# A nanobody against an Acetobacteraceae DsbA family protein

The starting design is a 117-residue nanobody (VHH) set against loops and adjoining helices of its target, a DsbA family protein from Acetobacteraceae. Structures and outcomes alike are computed, not measured: each effect reflects how a model rates a predicted interface.

Target sequence: MLTGLKAGEQVSMVDPVLRLASAHYGLVGRQGAARVYMVIDPLCPFSTRAFSTLRAAIEEGRIQLALVPISINDHENGGASTLAALELLSASAAEMGDTWRRISNLGHAEPDHTPNDTAQAALTLNLAAAHAIQMRGTPTFVWKDRLGVSRKEAGVPDDINQFLASLPPHE

Starting design: QVQLQESGGGLVQPGGSLRLSCAASGFTSSIVYMRWYRQAPGEEREFVAFIAVKTGFTNYADSVKGRFTISRDNGKNTLYLQMNSLKPEDTAVYFCVARARDRPDSWGQGTQVTVSS

In silico complex, binder last:
Amino acid sequence: MLTGLKAGEQVSMVDPVLRLASAHYGLVGRQGAARVYMVIDPLCPFSTRAFSTLRAAIEEGRIQLALVPISINDHENGGASTLAALELLSASAAEMGDTWRRISNLGHAEPDHTPNDTAQAALTLNLAAAHAIQMRGTPTFVWKDRLGVSRKEAGVPDDINQFLASLPPHE
Amino acid sequence: QVQLQESGGGLVQPGGSLRLSCAASGFTSSIVYMRWYRQAPGEEREFVAFIAVKTGFTNYADSVKGRFTISRDNGKNTLYLQMNSLKPEDTAVYFCVARARDRPDSWGQGTQVTVSS
């Protein structure tokens, strides 16, 4: 939404981990596991595939996903992504992952779900966060690696084991 | 078995108006979304307007906001697109598209809109 400051001042000094930590997200996986922020469009097939690919690591307690819904595919699906993102942002943080599994299986938000102002405000802030970290598509993964360096990676990880090895050991 | 029949296209001068209609029949599942897409020669299909059937939520492509209005007739399963302030850039074949619950999108055959001076 907000696309930066002034011409000539568009230098992103934003730590993407800190920026997404203040976004609106749901949680999937064990509290205390290494947290990985995942910016998603709920109807993006690459986002859905990445979620499935990470299921075992989440269940084993190696990572906790912080799901950050946005809507970037409305130009193709007409508004279905916005409705799906709003339904995710209306769910509790603990229920967002299951809500997303249902929406991705259906290919659309629940037909009688009416978006509310709180969810709309959250989507607006998440879109601004995605822009601020210079995201280029979904899914985008953002985390602190084992050296404390903030990382950002677009798309499904090519090597899941290498990705998992980059994460800090968690208590 | 599922049919979407568009009508209302034609030739109009810039600044003019047209109203497109789409009659839907043969659906066995509830229609969840209805949309208009358009395709100019040599271009990919492009989204125009969207309506969620149950809630009335609408969305529009930026290029048509303020000029086009999508609506439905609840009793007749008819979708409309009111197009005002038409520009040559609006010249395209316009398609009605319906998404029924748990089914892929159904597309109409299209109706030609030509905006020419």

Numbering runs sequentially along each chain rather than following an antibody scheme.

The binder covers two patches. At the first, its Phe47, Phe50 and Phe57 lie against the target stretch from Gly78 to Leu83, while its Tyr37, Arg35 and Asn59 hydrogen-bond to the target backbone at Glu76, Asn77 and Gly78, respectively. At the second, the target loop around His108 and Pro111 meets binder Val32, Lys54 and Arg99, and binder Arg101 forms a salt bridge with target Glu110. Binder Tyr33 spans both patches.

Each design is made from, and compared with, the best so far, called the working design.

## 1. p.Phe50Leu and p.Asp102Gly

With p.Phe50Leu in CDR2 and p.Asp102Gly in CDR3, the design scores far below the start. Binder Phe50 originally covers target Gly78, Gly79, Ala80 and Leu83, whereas Asp102 only grazes target Leu106 and His108. Leucine offers less surface and glycine loosens a loop, but the model cannot place this variant reliably, and neither mutation can be blamed alone.

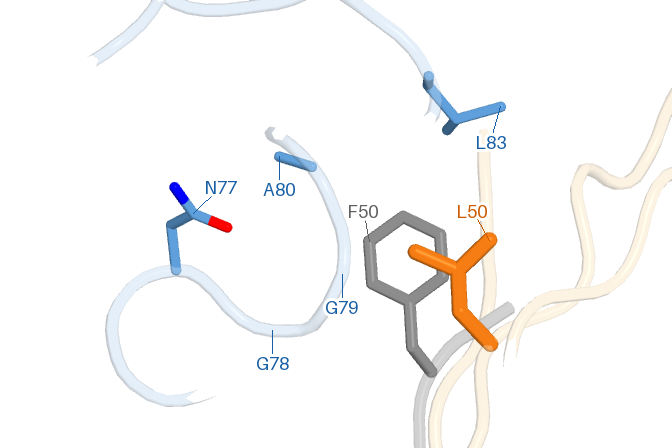
The p.Phe50Leu site, with the old side chain gray, the new one orange, and target Asn77 to Ala80 and Leu83 blue. In every panel, a dashed line is a polar contact in that particular model; the text goes by what most predictions agree on, which may be fewer bonds.

## 2. p.Val32Ile

The CDR1 mutation p.Val32Ile is predicted to be harmful. Valine rests against target His108 and Pro111; with isoleucine, the binder sits differently and this residue merely brushes target Ser104, Asn105 and Leu106. One extra carbon may be enough to upset the fit in this background.

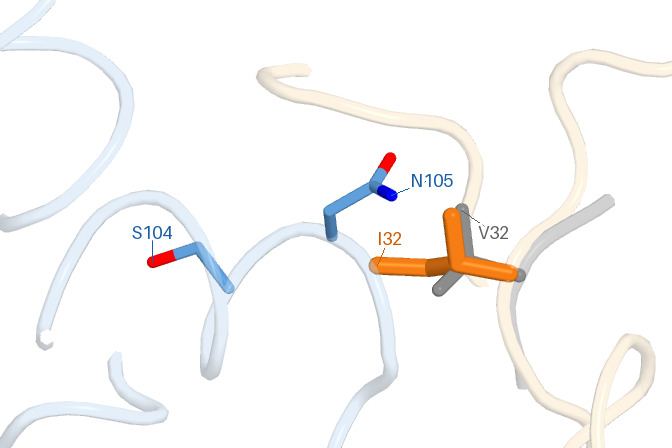
The p.Val32Ile site near target Ser104 and Asn105, with the old binder laid onto the new pose.

## 3. p.Ala52Phe, p.Lys54Met and p.Thr55Leu

Together, p.Ala52Phe, p.Lys54Met and p.Thr55Leu are strongly disfavored by the calculation. In the working design's CDR2, Ala52 just reaches target Leu83, Lys54 lies along target Pro111 and Asp112, and Thr55 skims target Pro111, His113 and Thr114. The variant has no dependable placement. Added bulk or the loss of a positive charge beside the aspartate could be responsible.

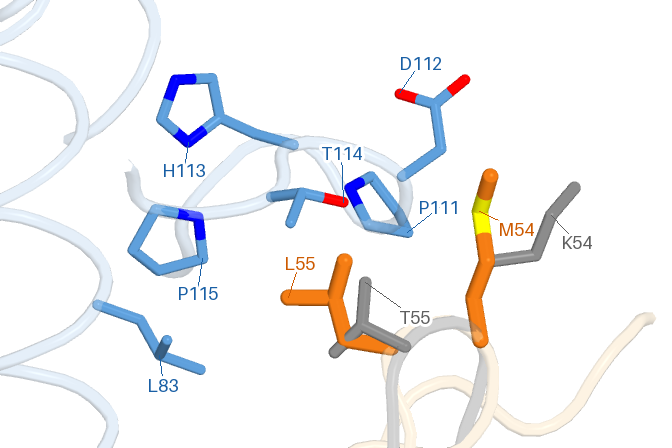
Mutations p.Lys54Met and p.Thr55Leu overlaid on the earlier pose, with target Leu83 and Pro111 to Pro115.

## 4. p.Ala100Thr

Carrying p.Ala100Thr, the nanobody is much less likely to bind, by the model. This CDR3 alanine has no consistent partner on the target, yet no convincing complex emerges once it is replaced. Contacts do not explain the result; a branched side chain might alter the loop's shape.

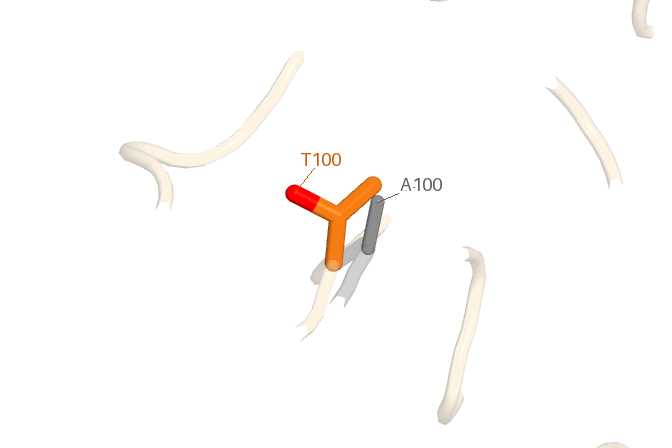
The p.Ala100Thr variant laid onto the earlier pose, with no target residue near enough to draw.

## 5. p.Val32Ile and p.Thr55Ile

When p.Val32Ile is paired with p.Thr55Ile, the modelled interface improves. Binder Ile32 keeps valine's partners, target His108 and Pro111. Binder Ile55 makes light contacts, as threonine does, but extends them to target Leu83, Asp112 and Pro115. Meanwhile, binder Tyr33 loses a hydrogen bond to the backbone of target Ala109, and binder Lys54 stops packing against target Pro111.

This differs from design 2 only at position 55, so Ile55 earns the credit in the Ile32 background, perhaps by spreading more nonpolar surface along the target loop. Both mutations enter the working design.

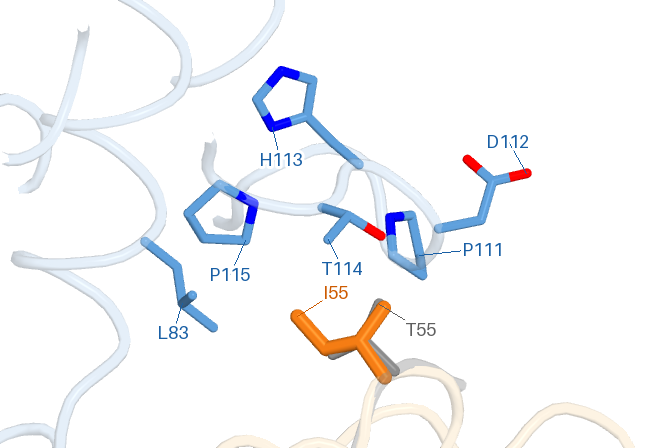
The p.Thr55Ile site beside target Leu83 and Pro111 to Pro115.

## 6. p.Ile55Leu

The mutation p.Ile55Leu scores far below the working design. Isoleucine lightly contacts target Leu83 and Pro111 to Pro115, whereas leucine leaves the binder without a settled position. Since the two are isomers, shape seems to matter here beyond hydrophobicity: isoleucine, like threonine, branches at the beta carbon, and leucine one carbon farther out.

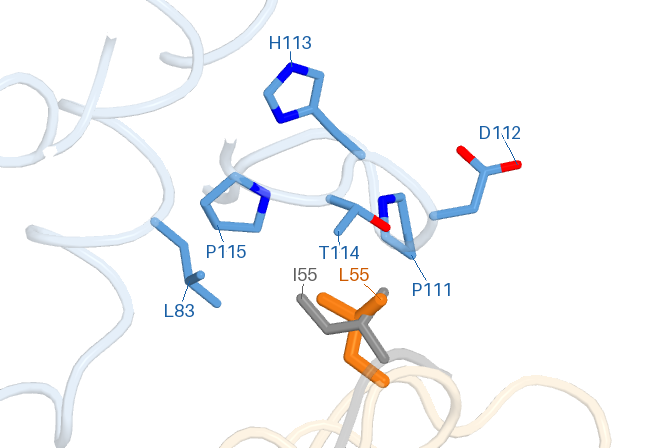
The p.Ile55Leu variant on the earlier pose, with target Leu83 and Pro111 to Pro115.

## 7. p.Lys54Arg and p.Phe57Thr

The CDR2 pair p.Lys54Arg and p.Phe57Thr is predicted to be very harmful. Beforehand, the lysine contacts target Asp112 and the phenylalanine target Leu83; afterwards, the binder's placement is uncertain. Arginine preserves the charge while threonine gives up a large ring, making the latter a plausible but unproven cause.

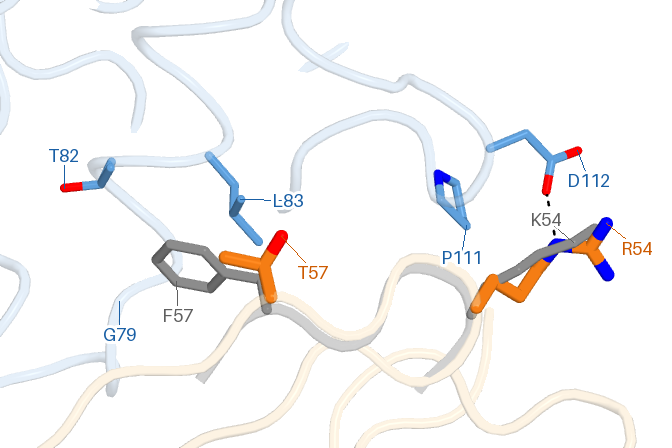
Mutations p.Lys54Arg and p.Phe57Thr with target Gly79, Thr82, Leu83, Pro111 and Asp112.

## 8. p.Phe50Tyr and p.Ile55Leu

Combining p.Phe50Tyr with p.Ile55Leu makes the modelled interface deteriorate sharply. Tyrosine adds a hydroxyl to a ring lying against target Gly78, Gly79 and Leu83, and no reliable complex is found. Because p.Ile55Leu alone already causes a large drop, this says little about the hydroxyl.

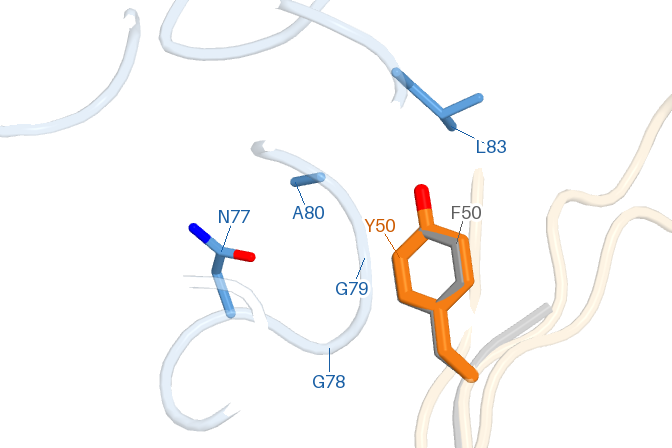
The p.Phe50Tyr site overlaid on the earlier pose, with target Asn77 to Ala80 and Leu83.

## 9. p.Phe57Leu

On its own, p.Phe57Leu is heavily disfavored by the calculation. The ring sits against target Leu83, which leucine scarcely reaches. Binder Lys54 regains contact with target Pro111, but that does not compensate. This helix surface appears to need the reach or flat face of an aromatic side chain.

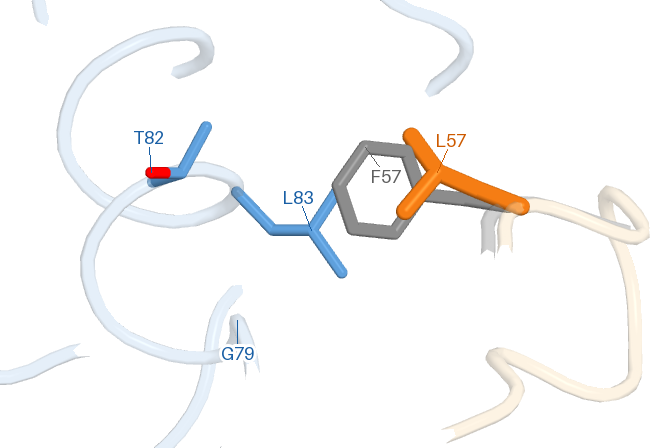
The p.Phe57Leu site facing target Gly79, Thr82 and Leu83.

## 10. p.Asp102Gly

With p.Asp102Gly, the design is more likely to bind, by the model. Aspartate's glancing contacts with target Leu106 and His108 give way to a hydrogen bond from the glycine backbone to His108. Glycine's flexibility may let CDR3 adopt the geometry for that bond.

Elsewhere, binder Arg35 gains a hydrogen bond to the backbone of target Asn77, and binder Lys54 settles against target Pro111. Binder Arg99 loses its bond to the backbone of target Leu106, and binder Arg101 eases off Pro111. The mutation is kept, showing that one member of a disfavored pair, as in design 1, can help in another setting.

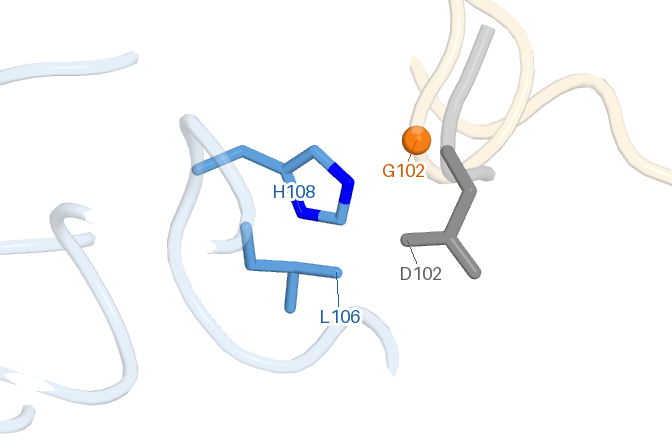
The p.Asp102Gly site next to target Leu106 and His108.

## 11. p.Phe50Leu, p.Lys54Arg and p.Arg99Gln

The set of p.Phe50Leu, p.Lys54Arg and p.Arg99Gln scores above the working design. Binder Leu50 keeps only target Gly79 of the ring's partners. Arg54, like the lysine it replaces, lies on target Pro111 and forms a salt bridge with target Asp112. In CDR3, Gln99 grazes only target His108, where arginine also brushes target Leu106 and Gly107.

Neighbors adjust: binder Arg35 now contacts target Gly78 and bonds to its backbone, and binder Phe47 reaches target Gly79. The binder gives up Tyr33's contact with target Ala80 and the bonds from Tyr37 and Asn59 to the target backbone at Glu76 and Gly78. A smaller residue at 50 may let the glycine loop reseat, though no single mutation can be credited. All three carry forward.

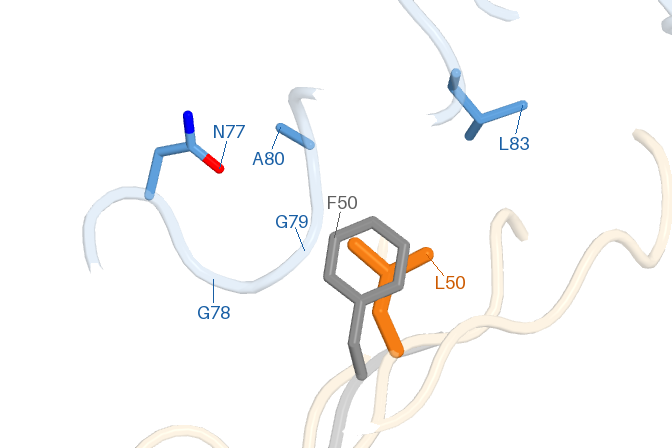
The p.Phe50Leu site against target Asn77 to Ala80 and Leu83.

## 12. p.Arg101His

The CDR3 mutation p.Arg101His is predicted to be harmless, scoring about level with the working design. Arginine's faint contact with target Pro111 is exchanged for a hydrogen bond to target His108. A new bond need not bring a net gain, possibly because it replaces bonds to water. Arg101 stays.

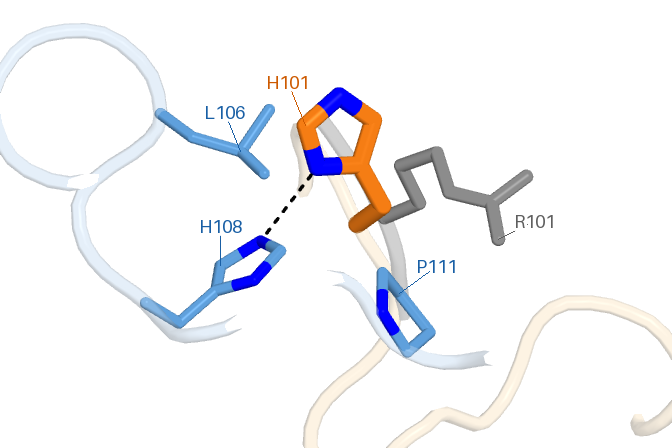
The p.Arg101His site with target Leu106, His108 and Pro111.

## 13. p.Arg35Ile and p.Leu50Arg

After p.Arg35Ile and p.Leu50Arg, the modelled interface deteriorates severely. Isoleucine's side chain cannot reproduce the CDR1 arginine's hydrogen bond to target Gly78, and position 50 acquires a long, charged group where leucine meets target Gly79. Either could explain why the model finds no trustworthy arrangement.

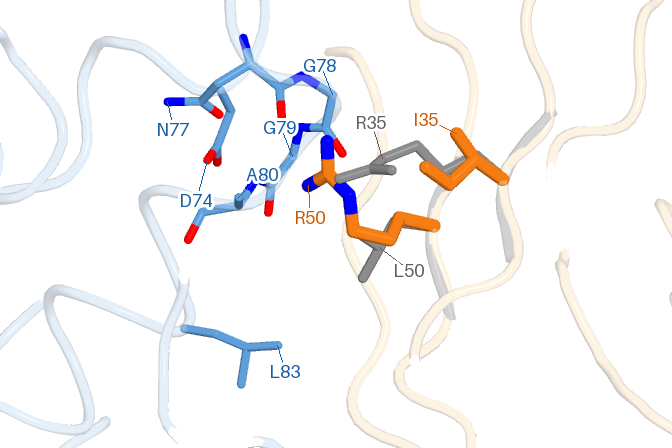
Mutations p.Leu50Arg and p.Arg35Ile on the earlier pose, with target Asp74, Asn77 to Ala80 and Leu83.

## 14. p.Tyr33Gly, p.Ile55Thr and p.Arg101Tyr

A design with p.Tyr33Gly, p.Ile55Thr and p.Arg101Tyr is far less likely to bind, by the model. The binder shifts position. Its Gly33 has no stable contact, where tyrosine bridges target Leu83 and His108. Its Thr55 hydrogen-bonds to target His108, replacing isoleucine's packing against target Asp112 and His113. Position 101 leaves target Pro111 for Thr48, Ser104 and Asn105. Losing the bridging ring may unseat the binder, but the three effects are entangled.

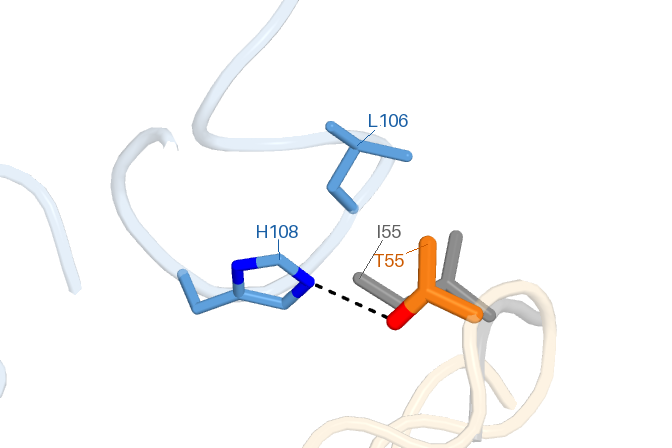
The p.Ile55Thr site near target Leu106 and His108, with the old binder laid onto the new pose.

## 15. p.Ile32Tyr and p.Tyr33Leu

In CDR1, p.Ile32Tyr with p.Tyr33Leu is strongly disfavored by the calculation. Both original residues contact target His108, with Ile32 also on target Pro111 and Tyr33 on target Leu83. The variant cannot be positioned with confidence. Moving the ring back one residue may crowd one site while underfilling the other.

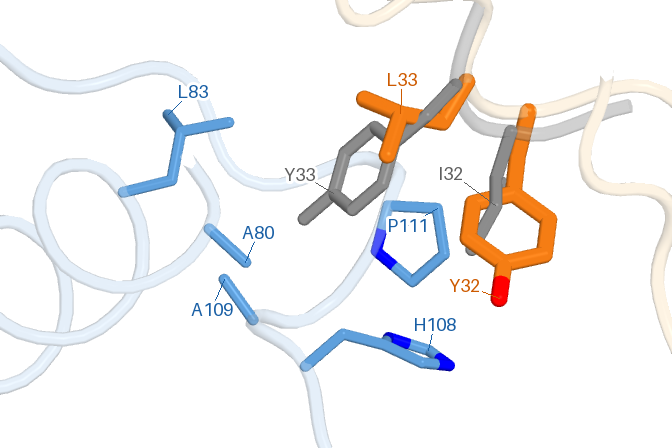
Mutations p.Ile32Tyr and p.Tyr33Leu on the earlier pose, with target Ala80, Leu83, His108, Ala109 and Pro111.

## What the predictions favor

Design 11 is the best overall, scoring far above the start with a confidently predicted interface. It carries p.Val32Ile, p.Phe50Leu, p.Lys54Arg, p.Thr55Ile, p.Arg99Gln and p.Asp102Gly.

Final design: QVQLQESGGGLVQPGGSLRLSCAASGFTSSIIYMRWYRQAPGEEREFVALIAVRIGFTNYADSVKGRFTISRDNGKNTLYLQMNSLKPEDTAVYFCVAQARGRPDSWGQGTQVTVSS

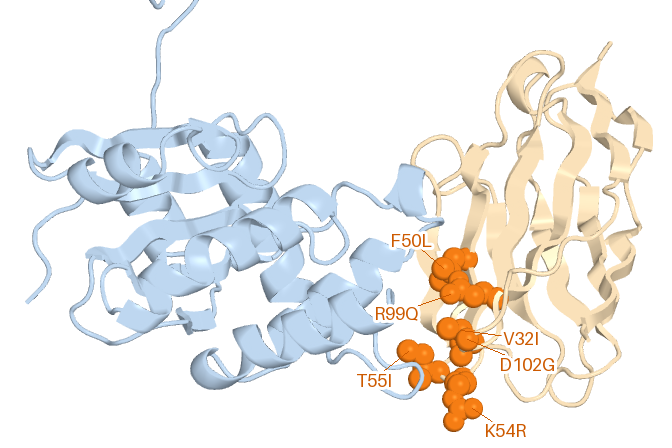
The final complex, with the target pale blue, the binder pale orange and side chains that differ from the start as orange spheres.

Around target Gly78 and Gly79, the predictions favor nonpolar cover from binder Phe47 and Leu50, flanked by hydrogen-bonding side chains. Binder Arg35 bonds to the Gly78 backbone, and binder Asn59 to the Gly79 backbone and to target Asp74 and Thr82. Aromatic rings are favored beside target Leu83: binder Phe57 also covers target Thr82, Leu86 and Pro115, while binder Tyr33 bridges to target His108, though it is only ever mutated in combination.

Along the target loop from His108 to His113, the favored binder has an aliphatic residue at 32, a positive charge at 54 facing target Asp112, isoleucine at 55 and glycine at 102. The predictions argue against leucine at 55 or 57 and threonine at 100 and, less specifically, against combinations that strip the ring from 33 or replace Arg35 while putting a charge at 50.